Shaping a nanobody against a Deinococcus DUF2087 protein

The starting design was a 119-residue nanobody that sat against a DUF2087 domain-containing protein from Deinococcus, holding it mainly with its CDR2 and CDR3 loops. All structures and binding effects here are model predictions, and experiments might show something different.

Target sequence: MSLTSLVQGSADVPFVEDPYEQRVLRAFLRGGKLLQIPAQRKKRDVVLRFLAGLFEPERRYPEAEVNALLGEYHPDFFTLRRELVGAGLLEREQGEYWRPEPTETPSRL

Starting nanobody: QVQLVESGGGLVQAGGTLKLSCAASGSISSFQAMAWYRQAPGKQRELVASIYRKGGTYYADSVKGRFTISKDNAENTLYLRMNSLKPEDTAVYYCKARTVIFSDRDSYWGQGTQVTVSS

A model of the two together, with the target as the first chain:
Amino acid sequence: MSLTSLVQGSADVPFVEDPYEQRVLRAFLRGGKLLQIPAQRKKRDVVLRFLAGLFEPERRYPEAEVNALLGEYHPDFFTLRRELVGAGLLEREQGEYWRPEPTETPSRL
Amino acid sequence: QVQLVESGGGLVQAGGTLKLSCAASGSISSFQAMAWYRQAPGKQRELVASIYRKGGTYYADSVKGRFTISKDNAENTLYLRMNSLKPEDTAVYYCKARTVIFSDRDSYWGQGTQVTVSS
């Protein structure tokens, strides 16, 4: 079994440790596609953080690569980019995108 | 843990073709992304090409039109076909895989394979 075979519906939904977040992702990701961006803020935050996780920290992405990554999940990658930038999960400048801060374990105090 | 082993590197004359392989120790069909990077002496490691779970691809401008990334889920292998090779393509080529989206610590790298393009 590969590392990713543990995910329920693993072809379509990645494993996440938080049960609430896993339920949100299962509800909004069908067939490996994002059905819609949730209207409810708590659920939207989960989906947008999931999408931001597609991007490696400390790396700048040209817009064409952002489109390819997000397009794997939804054909309207324009809307996804705007939502991610608007939520502060990506920043952009002159056609390049990046995560403003790491989403993995922060430095300990 | 995922192990990645690159092969297919070597010495080739400019204009030549090489095909790199990256064998994975697990199933690649559910990996979020796989990619080829390269590092020339004295330079930073740079992205060459990426392939995503459903087959979307990205190529660096310097290789677009000459290189093709592909994967074979049944053989758990990532490929890079390199055509029209130039001396500037000389580098160690590395395979990378991302297996878990919410944790960047689940990225895995191969050991690299040397590609040398002589003029």

Residues are numbered sequentially along each chain, without an antibody numbering scheme. In CDR2, Y52 and Y58 lay along the target helix carrying A64, E65, A68, L69 and E72, while R53 and K54 reached target loops at A11 and G31. In CDR3, I101 and F102 covered a hydrophobic patch around the target's F50, R98 hydrogen-bonded to the backbone of its G53 and L54, and K96 and D104 formed salt bridges with its E56 and R99, respectively.

Each candidate carried substitutions in the nanobody and was compared with the working design, the best one so far. The working design changed only when a candidate beat it.

The first candidate, G55N + K96I, was predicted to bind far worse, and the model could not place it reliably. The nanobody's G55 had only grazed target E72, whereas K96 had paired with target E56. Isoleucine cannot form that salt bridge, and asparagine may have restricted a flexible spot in CDR2. Either could have been responsible.

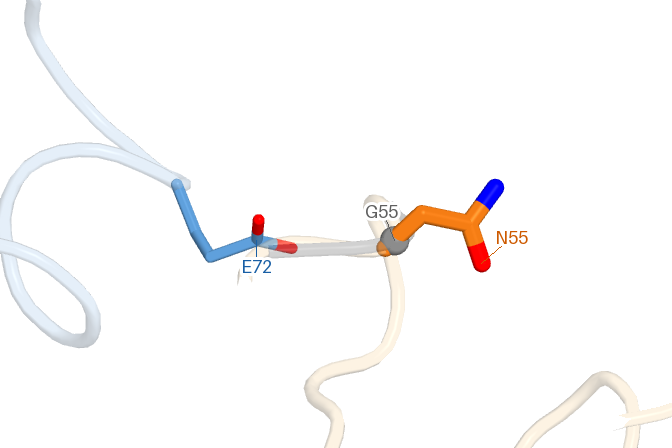
G55N near target E72, with the variant laid onto the earlier pose; in the close-ups, old side chains are gray, new ones orange and target residues blue. Here and below, any dashes link polar atoms that lie close in one sampled model; the description keeps to bonds found in a majority of the models.

S30G + K54E + G55L was also predicted to bind far worse, with no dependable pose. S30 in CDR1 had made no lasting contact, but K54 had hydrogen-bonded to the target's G31 backbone and rested against its G32 and E72. A glutamate there might be repelled by E72, although the other substitutions cloud that reading.

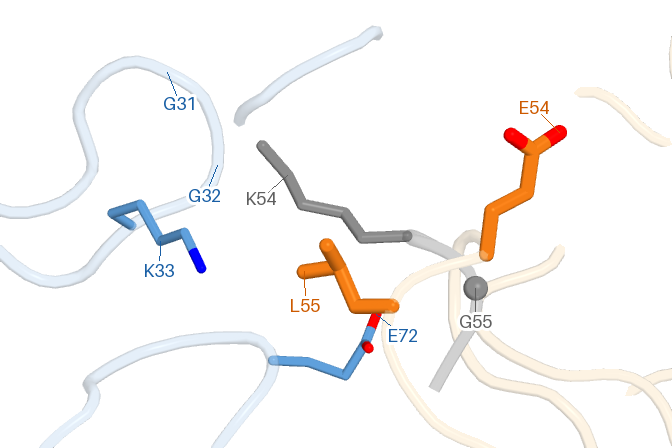
K54E and G55L overlaid on the earlier pose, with target G31, G32, K33 and E72.

For Y52N + K96L + R98Q, predicted binding was far worse and the placement uncertain. Asparagine is too small to cover the target helix from E65 to E72 as Y52 had. The other substitutions removed both positive charges beside target E56, so this candidate probably weakened both loops' holds at once.

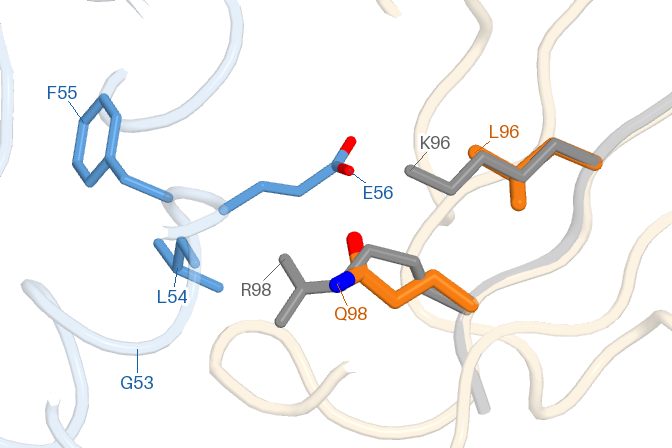
R98Q and K96L on the earlier pose, beside target G53, L54, F55 and E56.

K54F was predicted to bind far better and became the working design. The lysine's hydrogen bond to target G31 disappeared, but the phenylalanine lay against the target's G32, K33 and E72, and the backbone hydrogen bond to E72 survived. A broad, rigid ring seemed to suit this gap between loop and helix better than a flexible, charged chain. Lysine and glutamate both have hydrocarbon stems on which a ring can rest.

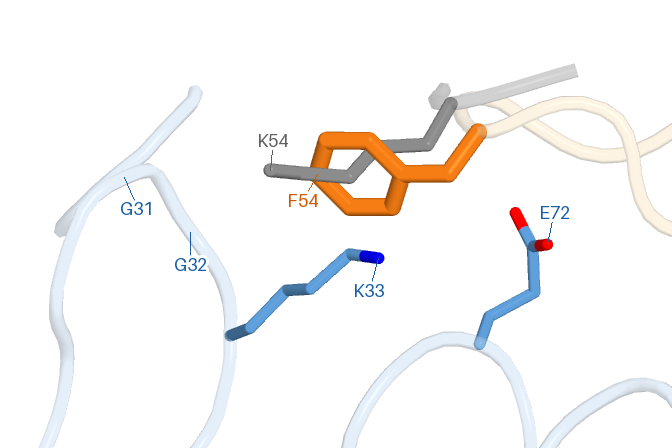
K54F among target G31, G32, K33 and E72.

Q32E + R53Y was predicted to bind far worse and found no convincing position on the target. Q32 in CDR1 had only brushed the target's L54, L69 and Y73, largely nonpolar company for a new charge. R53 had hydrogen-bonded to the backbone of target A11 and formed a salt bridge with D12, a pairing tyrosine cannot reproduce.

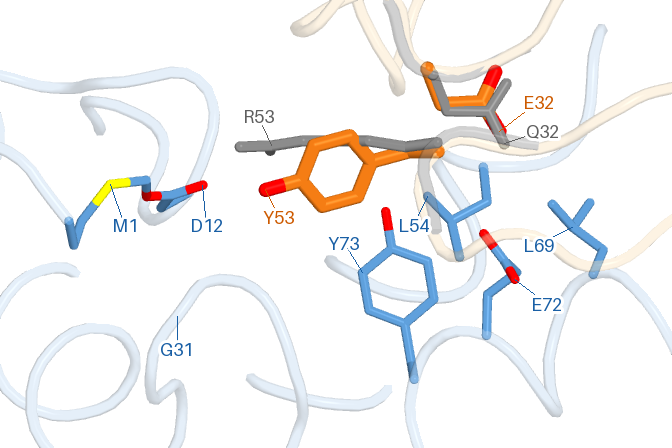
R53Y and Q32E superimposed on the earlier pose, with target residues including D12, L54, L69, E72 and Y73.

On its own, R53I was predicted to bind far worse, again without a reliable pose. Isoleucine has neither the reach nor the polar tip that had engaged the target's A11 and D12, and its branching might also disturb the backbone bond to target E72. This design evidently depended on something the arginine supplied.

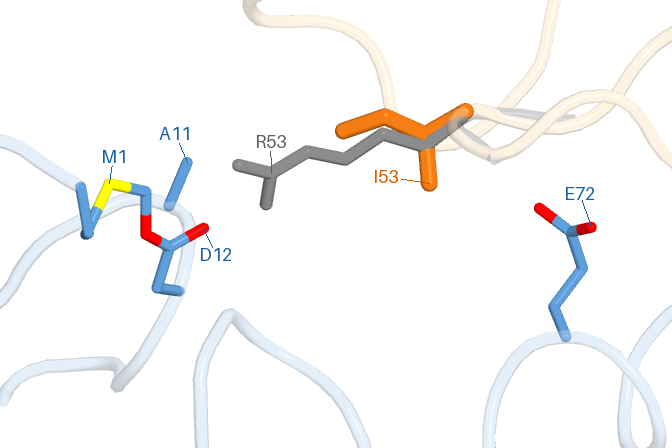
R53I placed on the earlier pose, with target M1, A11, D12 and E72.

The prediction for R53N + R98V + F102L was far worse binding, with no settled arrangement. Asparagine removed the charge facing target D12, valine could not donate R98's hydrogen bonds to the target backbone, and leucine shrank the side chain covering target P14 and F50. Losing R53 might have been enough, given the previous candidate.

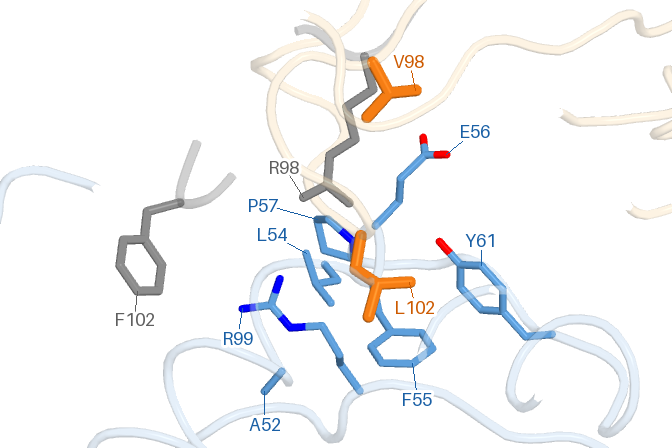
F102L and R98V laid over the earlier pose, with target residues including L54, F55, E56, P57 and R99.

R98K was predicted to bind worse. The lysine still touched the target's L54 and E56 but lost the hydrogen bonds to the backbone of G53 and L54. Since the charge was unchanged, the arginine's value probably lay in its flat head and its ability to reach the carbonyls at the end of that helix.

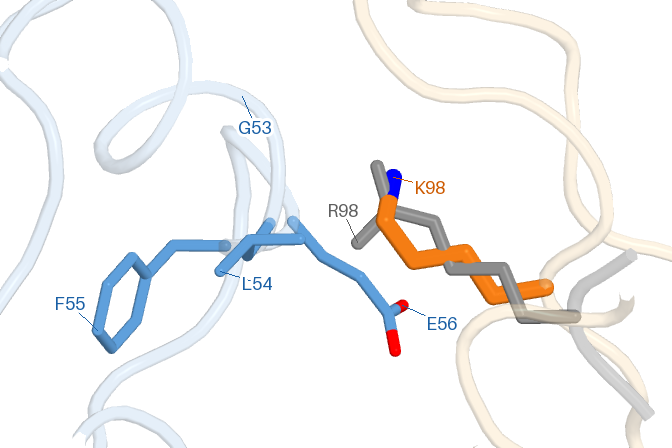
R98K next to target G53, L54, F55 and E56.

With Y52K + T57L, the nanobody was predicted to bind far worse and could not be positioned with confidence. T57 had scarcely met target A68, while Y52 had covered A68, L69 and E72 and hydrogen-bonded to E65. Lysine might seem a match for those glutamates, but it probably makes a poor cover for the nonpolar surface between them. The leucine's share was unresolved.

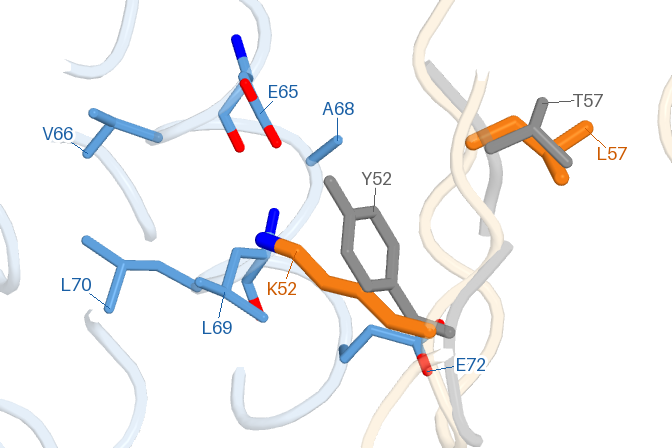
Y52K and T57L on the earlier pose, along the target helix at E65, A68, L69 and E72.

K96N was predicted to bind far worse. The shorter, neutral asparagine lost the salt bridge to target E56 and kept no consistent contact, while the rest of the interface changed only modestly. That suggested the charge pair mattered greatly, and it fitted the earlier candidates carrying isoleucine or leucine here.

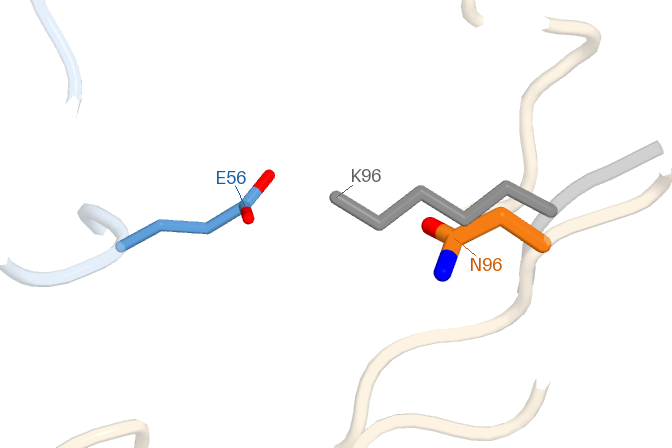
K96N opposite target E56.

Combining F54G + R98K gave a candidate predicted to bind far worse, with no trustworthy pose. Glycine removed the ring lying on the target's G32, K33 and E72. Because R98K alone had been less damaging, losing that ring likely accounted for the further drop.

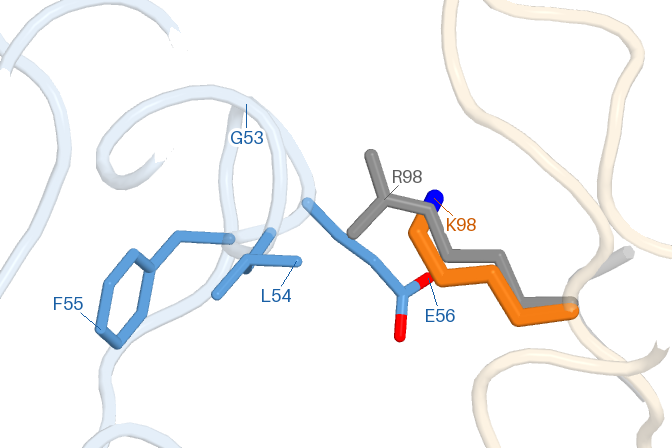
R98K with the variant laid onto the earlier pose, near target G53, L54, F55 and E56.

G56V + T57L + Y58D was predicted to bind far worse, and its placement was unresolved. G56 had bonded to target E72 through its backbone, close to the helix, where a branched valine might not fit. Aspartate replaced the ring covering the target's P62, A64 and E65 with a negative charge beside that glutamate. No single cause could be separated out.

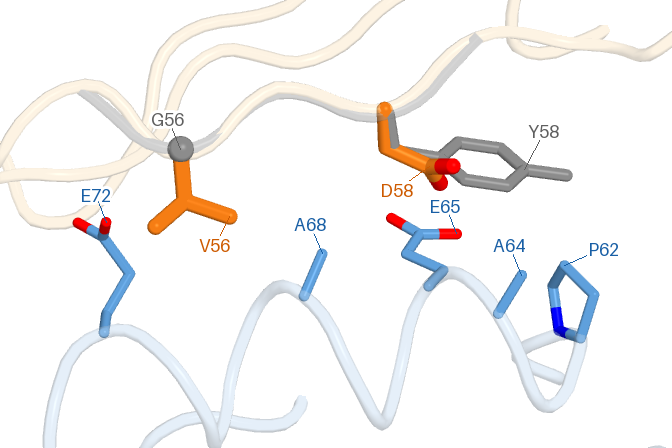
Y58D and G56V overlaid on the earlier pose, with target P62, A64, E65, A68 and E72.

Y52F + G56S was predicted to bind better and was carried forward. F52 gave up the tyrosine's hydrogen bond to target E65 but still covered the helix, and the nanobody's S50 now bonded to E65 instead. S56 kept the backbone bond to target E72 and added close contact with A68 and E72. The nanobody's G55 also gained a backbone bond to E72, and R98 one to the target's F55 backbone. CDR2 seemed to sit more snugly, though neither substitution could be credited alone.

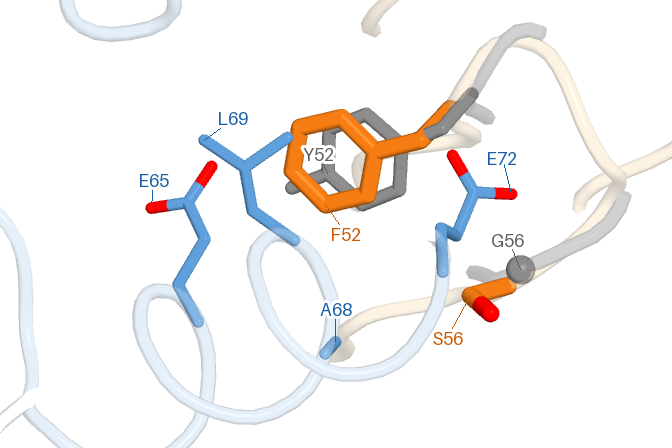
Y52F and G56S against target E65, A68, L69 and E72.

F102I was predicted to bind about the same, so the phenylalanine stayed. It had rested on the target's P14, F50 and G53, whereas the isoleucine only skimmed target F15. The contacts did not explain why that loss cost so little.

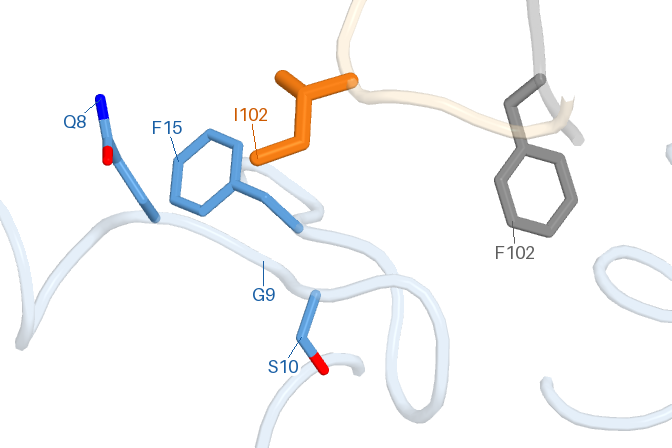
F102I with the old binder laid onto the new pose, near target Q8, G9, S10 and F15.

F52Y + F54E + I101F was predicted to bind far worse and yielded no reliable pose. Tyrosine at 52 had been tolerated before, leaving the other substitutions as likelier causes. Glutamate replaced a ring that by now touched the target's G32, K33, E72 and Y73, and it put like charges together at E72. A bulkier residue at 101 might also have crowded target L54.

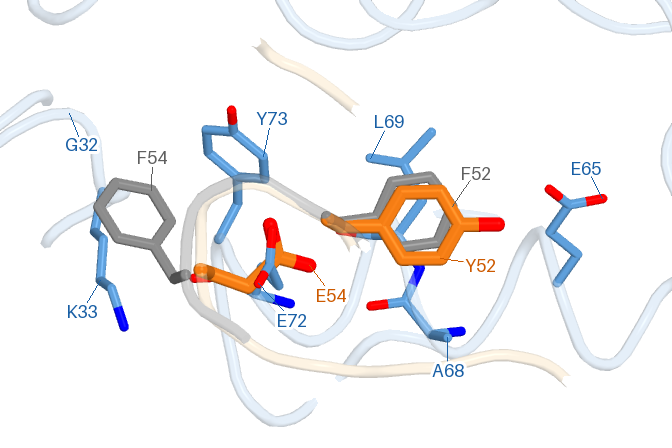
F52Y and F54E on the earlier pose, with target G32, K33, E65, A68, L69, E72 and Y73.

A33S + R98Y + R105G was predicted to bind better and took over as the working design. Y98 kept hydrogen bonds to the target's G53 and F55 backbone, spread its ring across L54, F55, E56 and P57, and removed a positive charge near target R99. S33 only grazed target E56, and position 105 made no lasting contact before or after. The nanobody's K96, V100 and F102 gained packing, while R53 lost its salt bridge to target D12 and D104 left target P57. The tyrosine was the most plausible source of the gain, but it was not tested alone.

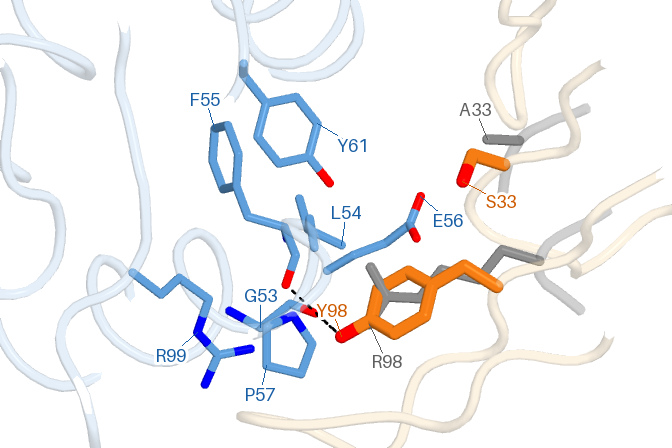
R98Y and A33S with target residues including G53, L54, F55, E56, P57 and R99.

V100A left predicted binding essentially unchanged and was not kept. Valine had touched the target's G53 and L54, and alanine still reached L54. The extra bulk apparently contributed little at this CDR3 position.

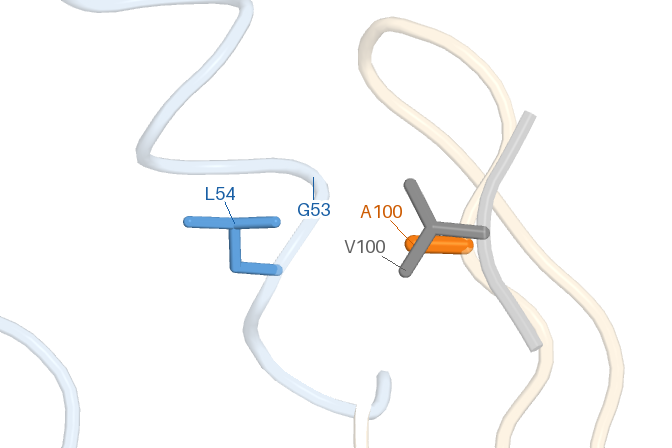
V100A beside target G53 and L54.

Y58F, too, was predicted to bind about as well as the working design, which kept its tyrosine. Both rings lay on the target's P62, A64 and E65, suggesting that the hydroxyl was dispensable.

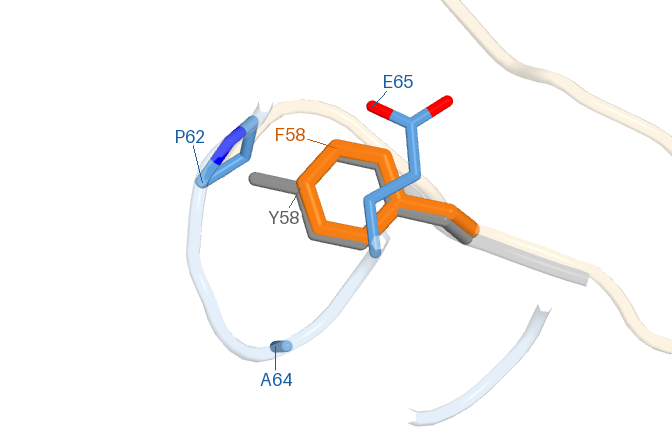
Y58F over target P62, A64 and E65.

Y58L + Y98E + D104A was predicted to bind far worse. The pose shifted, with L58 losing target P62 and the nanobody's S50 and F52 both losing target E65. E98 gave up the tyrosine's backbone hydrogen bonds and most of its packing, and it brought a negative charge up to target E56, a likely source of repulsion. A104 made new contacts from target G53 to E56, but these evidently did not compensate.

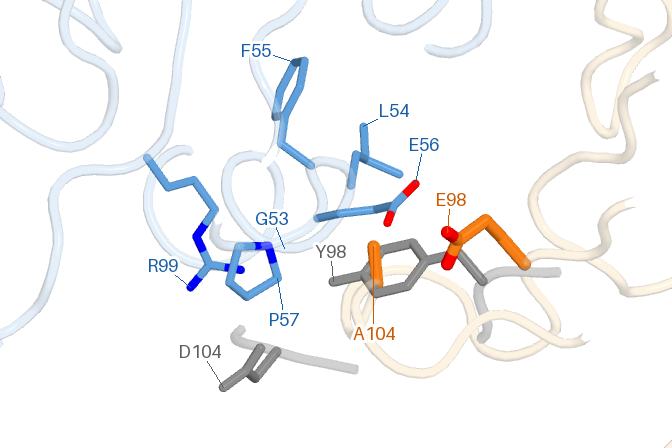
Y98E and D104A with target G53, L54, F55, E56, P57 and R99.

The best design overall carried A33S + Y52F + K54F + G56S + R98Y + R105G. It was predicted to bind far better than the starting nanobody, with a confidently modelled interface.

Final nanobody: QVQLVESGGGLVQAGGTLKLSCAASGSISSFQSMAWYRQAPGKQRELVASIFRFGSTYYADSVKGRFTISKDNAENTLYLRMNSLKPEDTAVYYCKAYTVIFSDGDSYWGQGTQVTVSS

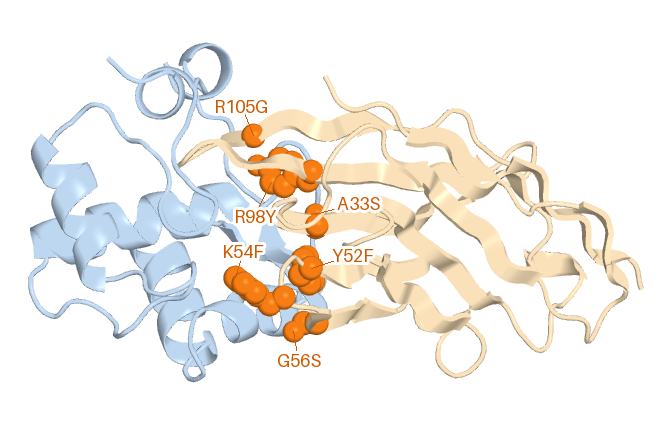
The whole final complex, with the target pale blue, the nanobody pale orange and side chains that differ from the start as orange spheres.

Along the target helix from A64 to Y73, the predictions favored aromatic side chains at nanobody positions 52, 54 and 58. Phenylalanine at 54, lying between that helix and the target's G32 and K33, was the clearest single gain. Position 58 took either phenylalanine or tyrosine, and phenylalanine at 52 did well alongside a small serine at 56. The nanobody's backbone from 53 to 56 gripped target E72, with S50 bonding to E65. Arginine remained the choice at 53, as every candidate replacing it fared far worse, even though its salt bridge was absent from the final model.

Around the target's G53 to P57, the predictions favored lysine at nanobody position 96 to pair with E56, and a flat side chain at 98 able to hydrogen-bond to the target backbone. Arginine served there, and tyrosine featured in the best design. The hydrophobic positions 100 and 102 were more forgiving, accepting alanine and isoleucine, respectively. The predictions argued against neutralizing K96 or swapping in lysine at 98. With less certainty, because those substitutions came in combinations, they also disfavored larger residues at 55, valine at 56, removing the CDR2 rings, and placing acidic side chains near the target's E56, E65 or E72.